# Shaping a minibinder against a Sorangium DjlA domain

The target is a co-chaperone DjlA N-terminal domain-containing protein from Sorangium, possibly one domain of it: MTEAPELPDLSPDDCHPRAAAALTDAFFWSLTDETAPFGNETAHETLTAFRDFRDEHPRGSPLELLDELLARWEVESAHWNAVDAAEVQALGEEDEYGLLTRDEAILALAFSQIVTEGRLDPEVRRRALLALARQALPAVLSAFEGRALERALRIDRMRAVLSARWD

The starting design is a 63-residue minibinder: MSKLSPELLEAAEYFRENYELNPDGSAELTEELFAFRREVEEKFGLNFGQYLKVFLYVRRLVQ

Folding the sequences together gives this model.
Amino acid sequence: MTEAPELPDLSPDDCHPRAAAALTDAFFWSLTDETAPFGNETAHETLTAFRDFRDEHPRGSPLELLDELLARWEVESAHWNAVDAAEVQALGEEDEYGLLTRDEAILALAFSQIVTEGRLDPEVRRRALLALARQALPAVLSAFEGRALERALRIDRMRAVLSARWD
Amino acid sequence: MSKLSPELLEAAEYFRENYELNPDGSAELTEELFAFRREVEEKFGLNFGQYLKVFLYVRRLVQ
């Protein structure tokens, strides 16, 4: 019942204070804006799973959770360093589902860690920044059609947040 | 493009017949979508990843 596909709770008033201070644009808190880090169903599942994970494993690696989620979703946990336009295009042609879901999941995981505990593990940061680089490629941005420019600007804002100090 | 199993193809046909996507193949994240996702998941015994594969398949048919 509680595992049904419903929106998770997300509010700056109920998150880690460092996240509230850093995530000043409204889109960071949107669960329904497709250009936002939490604006997709993969992100909703990731945030919910991260909260459950932290209840059970307060010191566990978020990357272990990520591997478990991707395995459950039948997505290969690979290609984290691919950023070349031709390579990324080939990956999407082979497995668009895997390319999309993988990048949505790692980005959502990074922001889930930030909003939940005000931290960002270095390897989570690194993978999320590479995911943003892939998502900024023109061929990937074009999936947003008339919102492609808005998505690109929001990718820049997300990159700035992920690049800040979260130790 | 990934091929769907026969079971997932049945779910995709149901999705295509019973939910109207936007002209670009996207879907707005509304209570209507979430209710329909629950219906598809329950009817066909899908987990979230299987549901996403179905959704992406149907989106590509619209595009």
């Amino acid at each position: 019942m509680t595992e049904a596909p419903e929106l998770p709770d997300l509010s700056p008033d109920d998150c880690h204070p460092r996240a509230a201070a850093a995530l000043t644009d409204a889109f960071f808190w949107s669960l329904t804006d497709e250009t936002a880090p939490f604006g997709n169903e993969t992100a909703h599942e990731t945030l919910t799973a991260f909260r459950d994970f932290r209840d059970e494993h307060p010191r566990g690696s978020p990357l272990e959770l990520l591997d478990e989620l991707l395995a459950r979703w039948e997505v290969e946990s690979a290609h984290w360093n691919a950023v070349d336009a031709a390579e990324v295009q080939a990956l999407g042609e082979e497995d668009e589902y895997g390319l999309l879901t993988r990048d949505e999941a790692i980005l959502a995981l990074a922001f889930s860690q930030i909003v939940t505990e005000g931290r960002l593990d270095p390897e989570v940061r690194r993978r999320a920044l590479l995911a943003l680089a892939r998502q900024a490629l023109p061929a990937v941005l074009s999936a947003f059609e008339g919102r492609a420019l808005e998505r690109a600007l929001r990718i820049d804002r997300m990159r700035a947040v992920l690049s800040a100090r979260w130790d | 493009m990934s091929k769907l199993s026969p079971e997932l193809l049945e779910a995709a046909e149901y999705f295509r017949e019973n939910y109207e996507l936007n002209p670009d193949g996207s879907a707005e994240l509304t209570e209507e979508l979430f209710a329909f996702r629950r219906e598809v998941e329950e009817k066909f015994g899908l987990n979230f990843g299987q549901y996403l594969k179905v959704f992406l398949y149907v989106r590509r048919l619209v595009q």

The site is acidic, with hydrophobic patches among the charges. The binder's second helix lies against the target's N-terminal loop and its Glu41 and Glu45. The third helix runs past target Trp73, Glu74, Glu96 and Tyr97. All structures here are models, and every effect on binding is a computed estimate that no experiment has checked.

## The third helix and its neighbors

Round 1 makes the edit R60Y, and predicted binding is weaker. Binder Arg60 forms a salt bridge with target Glu96, whereas tyrosine finds no steady partner. Losing that charge pair is the likely cost, and the starting sequence remains the working design.

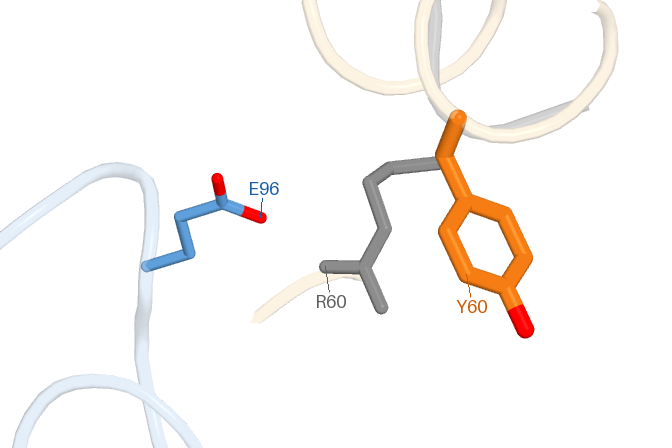
R60Y near target Glu96, with the old side chain gray, the new one orange and the target's residues blue. Throughout, dashed lines are the polar contacts of just the one model drawn; the description keeps to bonds found in a majority of the models.

Round 2 tries L56W, which ranks higher and becomes the working design. Leucine rests against target Glu96 and Tyr97; tryptophan reaches target Leu100 and Ala143, nonpolar partners that plausibly suit its broad ring. Binder Arg59 also gains a salt bridge to target Glu34 and a hydrogen bond to the Ala143 backbone, while binder Lys53 loses its bridge to target Glu74.

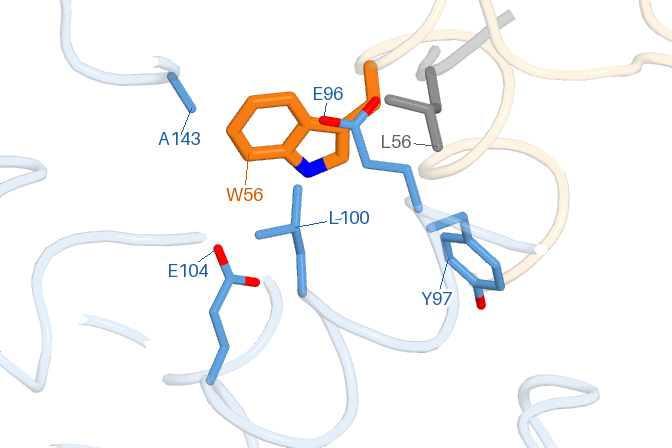
L56W among target Glu96, Tyr97, Leu100, Glu104 and Ala143.

Round 3 pairs R37D with L52W and ranks far lower, with no reliable placement of the binder. Binder Arg37 normally bridges target Glu41 and Glu45, so aspartate would put a negative charge beside two others. Tryptophan might also crowd target Thr101, where Leu52 sits, but the two effects cannot be separated.

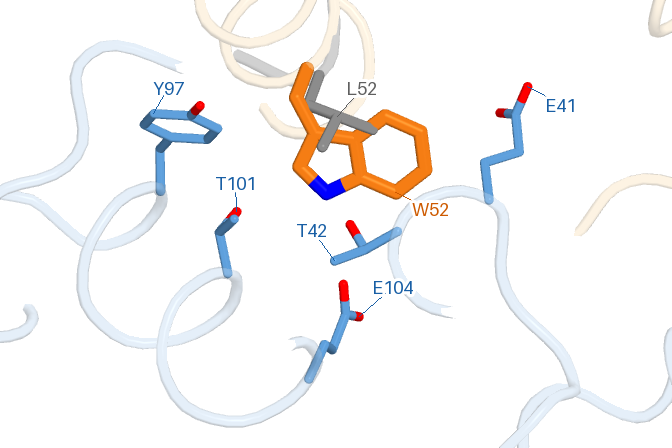
L52W overlaid on the earlier pose, near target Thr42, Tyr97, Thr101 and Glu104.

## The second helix and the target's N-terminus

Round 4 combines L33Y, A35E and R38F. The predicted effect is positive, and all three are carried forward. Leu33 only grazes target Glu41, while tyrosine lies against it and adds a hydrogen bond. Phe38 covers target Thr2, Glu3 and Ala4, as the arginine did, and binder Glu35 just brushes Ala4. Tyr33 makes the clearest new interaction, though the gain belongs to the set.

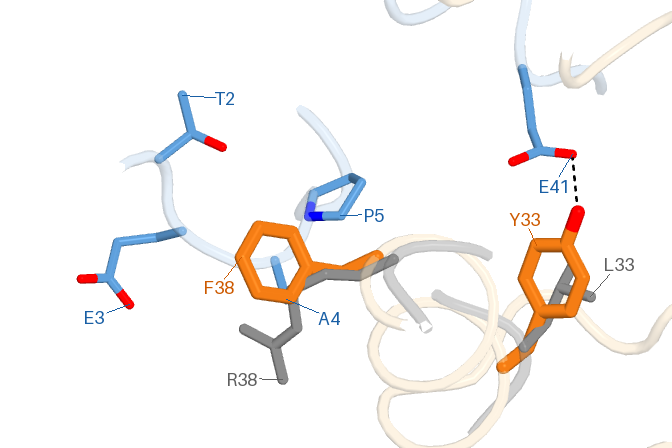
R38F and L33Y beside target Thr2, Glu3, Ala4, Pro5 and Glu41.

## The middle of the interface

With L52K in round 5, predicted affinity is lower. Leucine makes only glancing contact with target Thr42 and Thr101. Lysine hydrogen-bonds to Thr42, lies against target Tyr97 and Thr101, and bridges to target Glu104. Those new interactions may not repay the cost of stripping water from a charged group. Binder Arg59 and Gln63 also lose hydrogen bonds to the backbone of target Ala143.

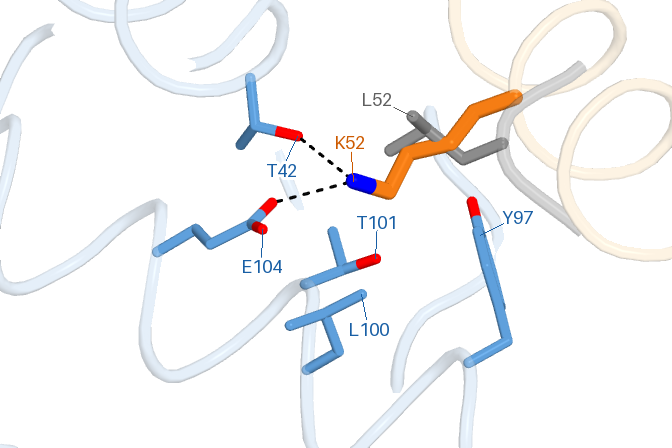
L52K among target Thr42, Tyr97, Leu100, Thr101 and Glu104.

Round 6, F48Y with Y57M, is computed to be strongly unfavorable. Tyr48 keeps the phenylalanine's contacts with target Glu41, Thr42, Glu45 and Trp73 and adds hydrogen bonds to Thr42. Position 57 has no steady target contact either way. Binder Arg59 loses its links to target Glu34 and Ala143, so the extra hydroxyl may shift the fit, but the local contacts do not explain so large a drop.

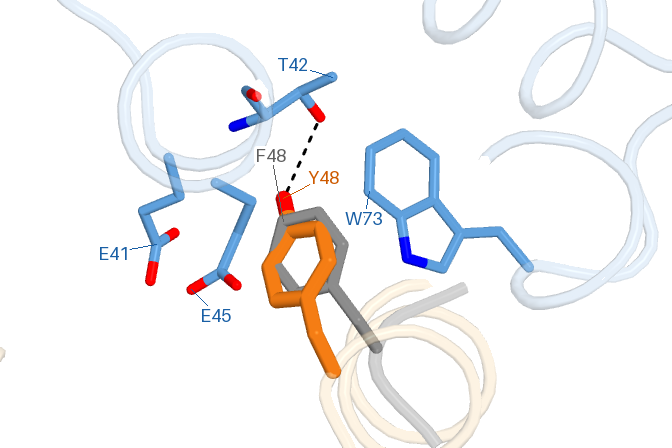
F48Y beside target Glu41, Thr42, Glu45 and Trp73.

Round 7 brings M1F, E35R and Y57P, and predicted binding is much weaker. Binder Met1 and Glu35 lose faint contacts with target Glu96 and Ala4, respectively, and none of the new residues holds on to the target. Proline lacks the backbone NH that a helix needs, so Pro57 may distort the third helix, though this round does not isolate it.

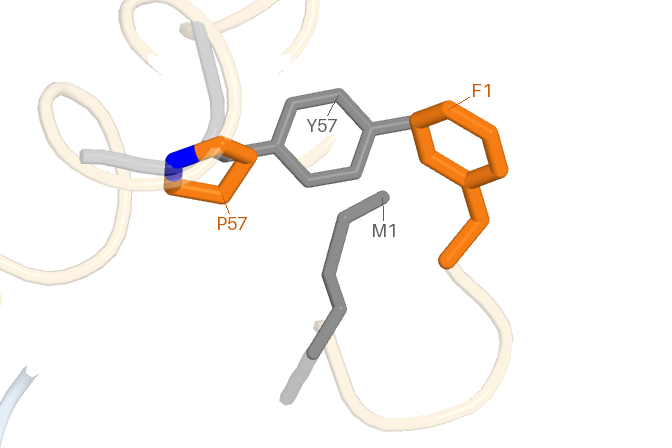
M1F and Y57P, with the old binder overlaid on the new pose and no target residue near enough to draw.

Round 8 introduces Q50K and L52F; the pair ranks higher and joins the working design. Gln50 has no steady partner, whereas lysine forms a salt bridge with target Glu74. Phe52 replaces leucine's light touch with packing against target Tyr97, Leu100, Thr101 and Glu104. Set beside round 5, this suggests that an uncharged ring suits the spot, although Lys50 may account for some or all of the gain.

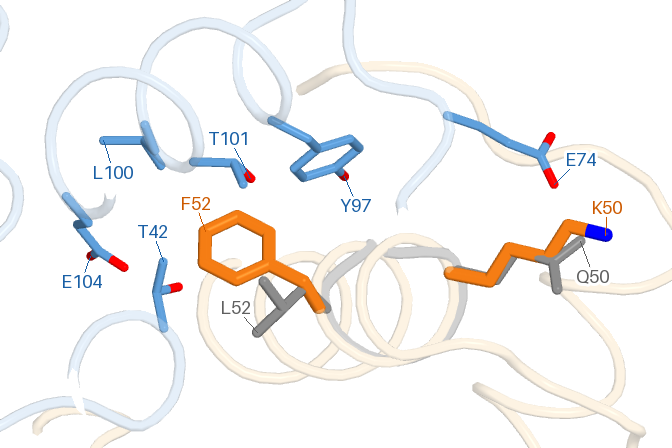
L52F and Q50K with target Glu74, Tyr97, Leu100, Thr101 and Glu104.

## Around the target's N-terminal loop

F38W, in round 9, leaves predicted affinity about the same, and the working design keeps Phe38. Both rings cover the target from Met1 through Pro5, and tryptophan adds a hydrogen bond to Thr2. That bond may be worth little on an exposed loop, where water can do the same job.

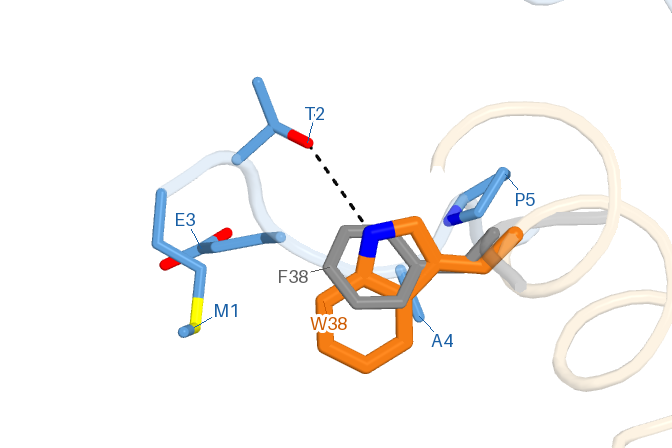
F38W along the target's loop from Met1 to Pro5.

Round 10 tests R37M alone, and the predicted effect is sharply negative, with no dependable pose. Arginine rests on target Pro5 and pairs with Glu41 and Glu45. Methionine is also long and flexible but has no charge, which points to the salt bridges as an anchor. Their loss could be enough to explain round 3 as well.

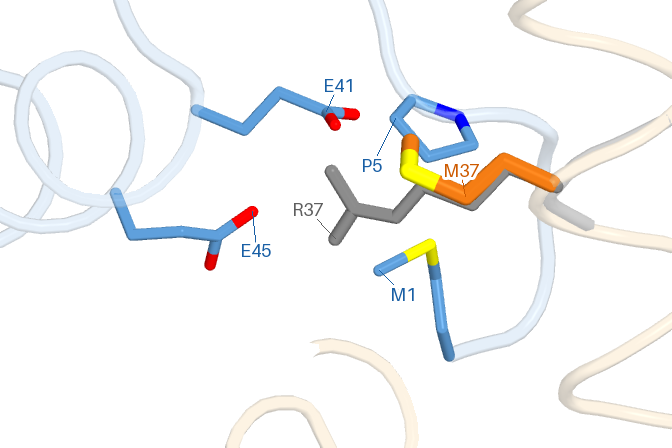
R37M overlaid on the earlier pose, near target Met1, Pro5, Glu41 and Glu45.

Round 11 applies L8E, F38E and E41M to the binder, and predicted affinity is far lower. Glu38 gives up the ring's packing on the target's first five residues and sits near the like charge of target Glu6, a plausible double penalty. Binder position 8 has no steady contact before or after, and binder position 41 loses only a slight touch on target Pro5.

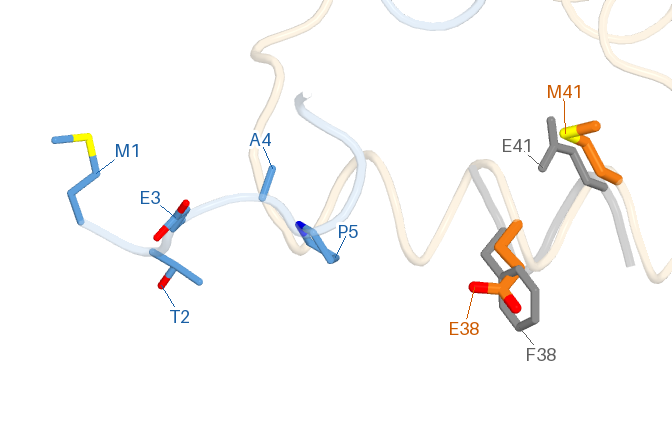
F38E and E41M beside target Met1 through Pro5.

## The connecting loops and adjoining helices

In round 12, N47D with Y51F ranks far lower. Binder Asn47 hydrogen-bonds to target Glu74; aspartate has nearly the same shape but brings a negative charge to that acid. Phe51 loses the tyrosine's marginal contact with target Glu41. Repulsion is the readiest explanation, though both edits may contribute.

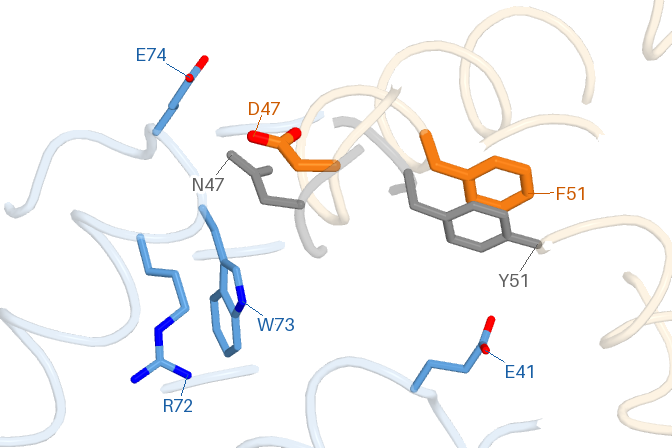
N47D and Y51F near target Glu41, Arg72, Trp73 and Glu74.

Round 13 groups L29S, N47S and R60F. Predicted binding is much weaker, and the model finds no convincing arrangement. Binder Leu29 normally nestles against target Leu7, Thr32 and Glu41, a space serine is probably too small to fill. The other edits replace the residues that hydrogen-bond to target Glu74 and bridge to target Glu96, so three attachments are disturbed at once.

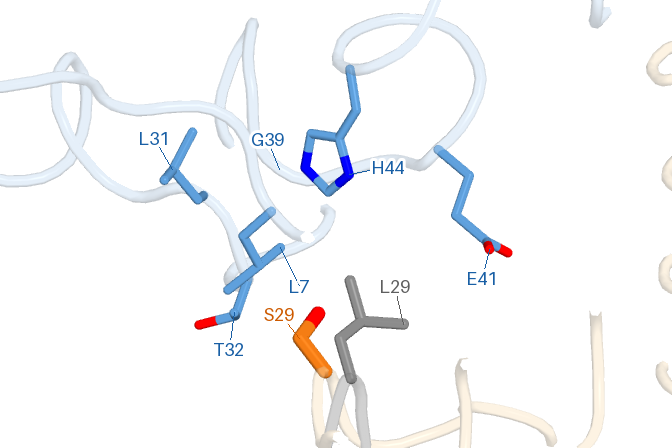
L29S overlaid on the earlier pose, near target Leu7, Thr32, Glu41 and His44.

Round 14 makes F34R and G49L, which are computed to be highly unfavorable. The binder adopts a different pose. Phe34 sits against target Pro5, Leu7 and Glu41, while arginine keeps no steady contact. Gly49 skims target Trp73, and leucine presses on both Trp73 and Tyr97. Lost hydrophobic packing, added bulk or both could have moved the binder.

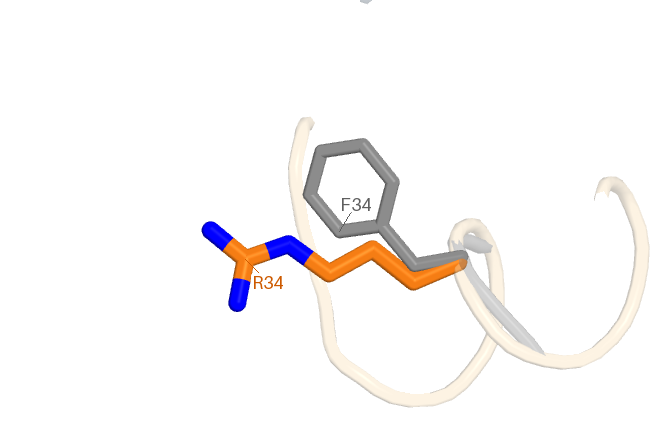
F34R, with the old binder overlaid on the new pose and no target residue within drawing range.

The predicted effect of R37Y and E42W in round 15 is strongly negative, and the binder's position becomes uncertain. Binder Glu42 has only a passing contact with target Met1. Tyr37, meanwhile, cannot form arginine's salt bridges to target Glu41 and Glu45, which fits the result of round 10.

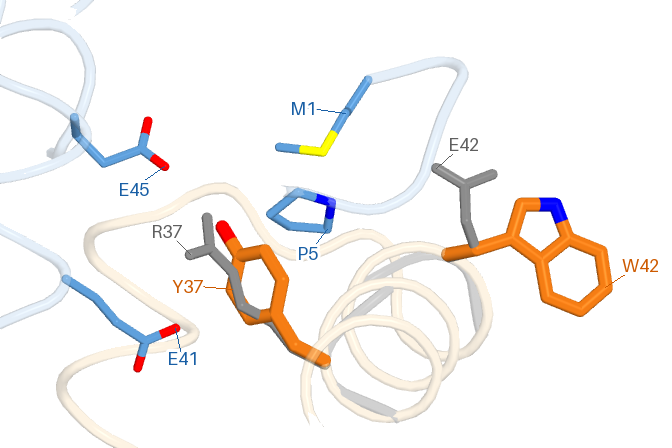
R37Y and E42W overlaid on the earlier pose, near target Met1, Pro5, Glu41 and Glu45.

Round 16, G49S with Y57M, ranks much lower and yields no trustworthy pose. Binder Gly49 and Tyr57 only lightly touch target Trp73 and Tyr97, respectively, so the contacts explain little. Glycine may allow a close approach that even serine blocks. However, Y57M also appears in round 6, and it could matter to the binder's own fold.

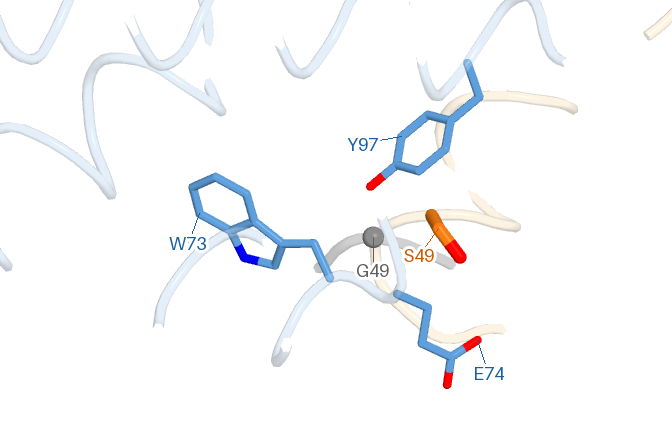
G49S near target Trp73, Glu74 and Tyr97.

For round 17, with L29Y, F48S and R59I, predicted affinity falls steeply. Tyr29 keeps leucine's partners and adds target His44. Ser48 hydrogen-bonds to target Glu45 and still touches Trp73, but loses the ring's packing on Glu41, Thr42 and Glu45. Ile59 cannot keep the salt bridge to target Glu34, and binder Phe52 slips off target Tyr97 and Leu100. These losses seem to outweigh the additions.

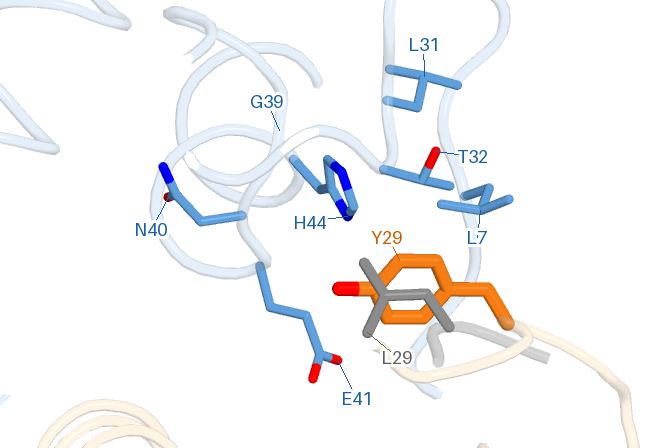
L29Y among target Leu7, Thr32, Glu41 and His44.

Round 18 joins N47F to F48M, and predicted binding is far weaker, without a well-defined pose. Phe47 cannot offer asparagine's hydrogen bond to target Glu74. Met48 stays hydrophobic but lacks the flat ring that fits among target Glu41, Thr42, Glu45 and Trp73. Either loss could be responsible.

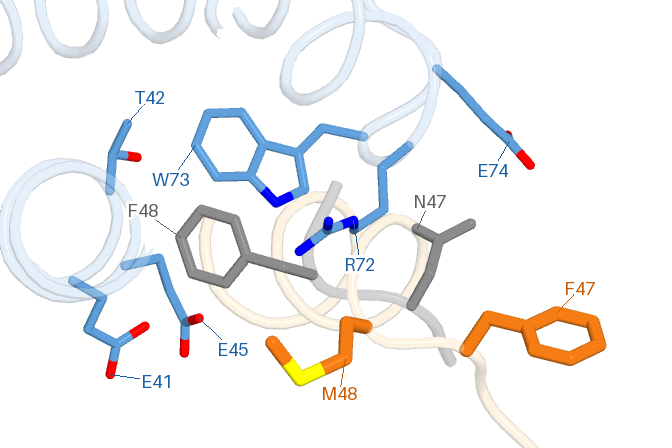
F48M and N47F near target Glu41, Thr42, Glu45, Trp73 and Glu74.

## What the target asks of a binder

The best design is the working design from round 8, carrying L33Y, A35E, R38F, Q50K, L52F and L56W: MSKLSPELLEAAEYFRENYELNPDGSAELTEEYFEFRFEVEEKFGLNFGKYFKVFWYVRRLVQ

It ranks far higher than the start, and its interface is predicted with confidence.

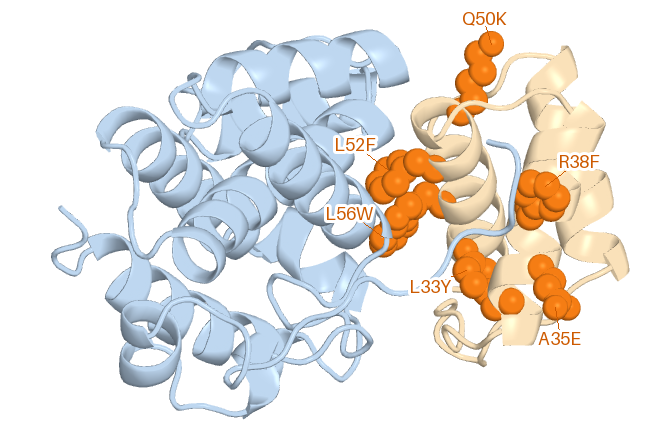
The final complex, with the target pale blue, the binder pale orange and the side chains that differ from the start as orange spheres.

The predictions favor positive charges placed against the target's glutamates. Single edits support binder Arg37, facing Glu41 and Glu45, and Arg60, facing Glu96. Binder Lys50 at target Glu74 and Arg59 at target Glu34 follow the same pattern on less direct evidence.

They also favor aromatic rings on the patches between those charges. The clearest case is binder Trp56 against target Tyr97, Leu100 and Ala143, while phenylalanine or tryptophan at 38 serves about equally on the target's N-terminal loop. Combined edits suggest keeping binder Phe34, Phe48 and Phe52 and a sizable side chain at 29 for packing, Tyr33 and Asn47 for hydrogen bonds, and glycine at 49.

The modeled outcomes argue against removing the charge at binder position 37 or 60 and against lysine at 52. More tentatively, they argue against acids at 37, 38 or 47 and against replacing Tyr57. An added hydrogen bond or salt bridge is not enough by itself, since its predicted value appears to depend on the surrounding fit staying intact.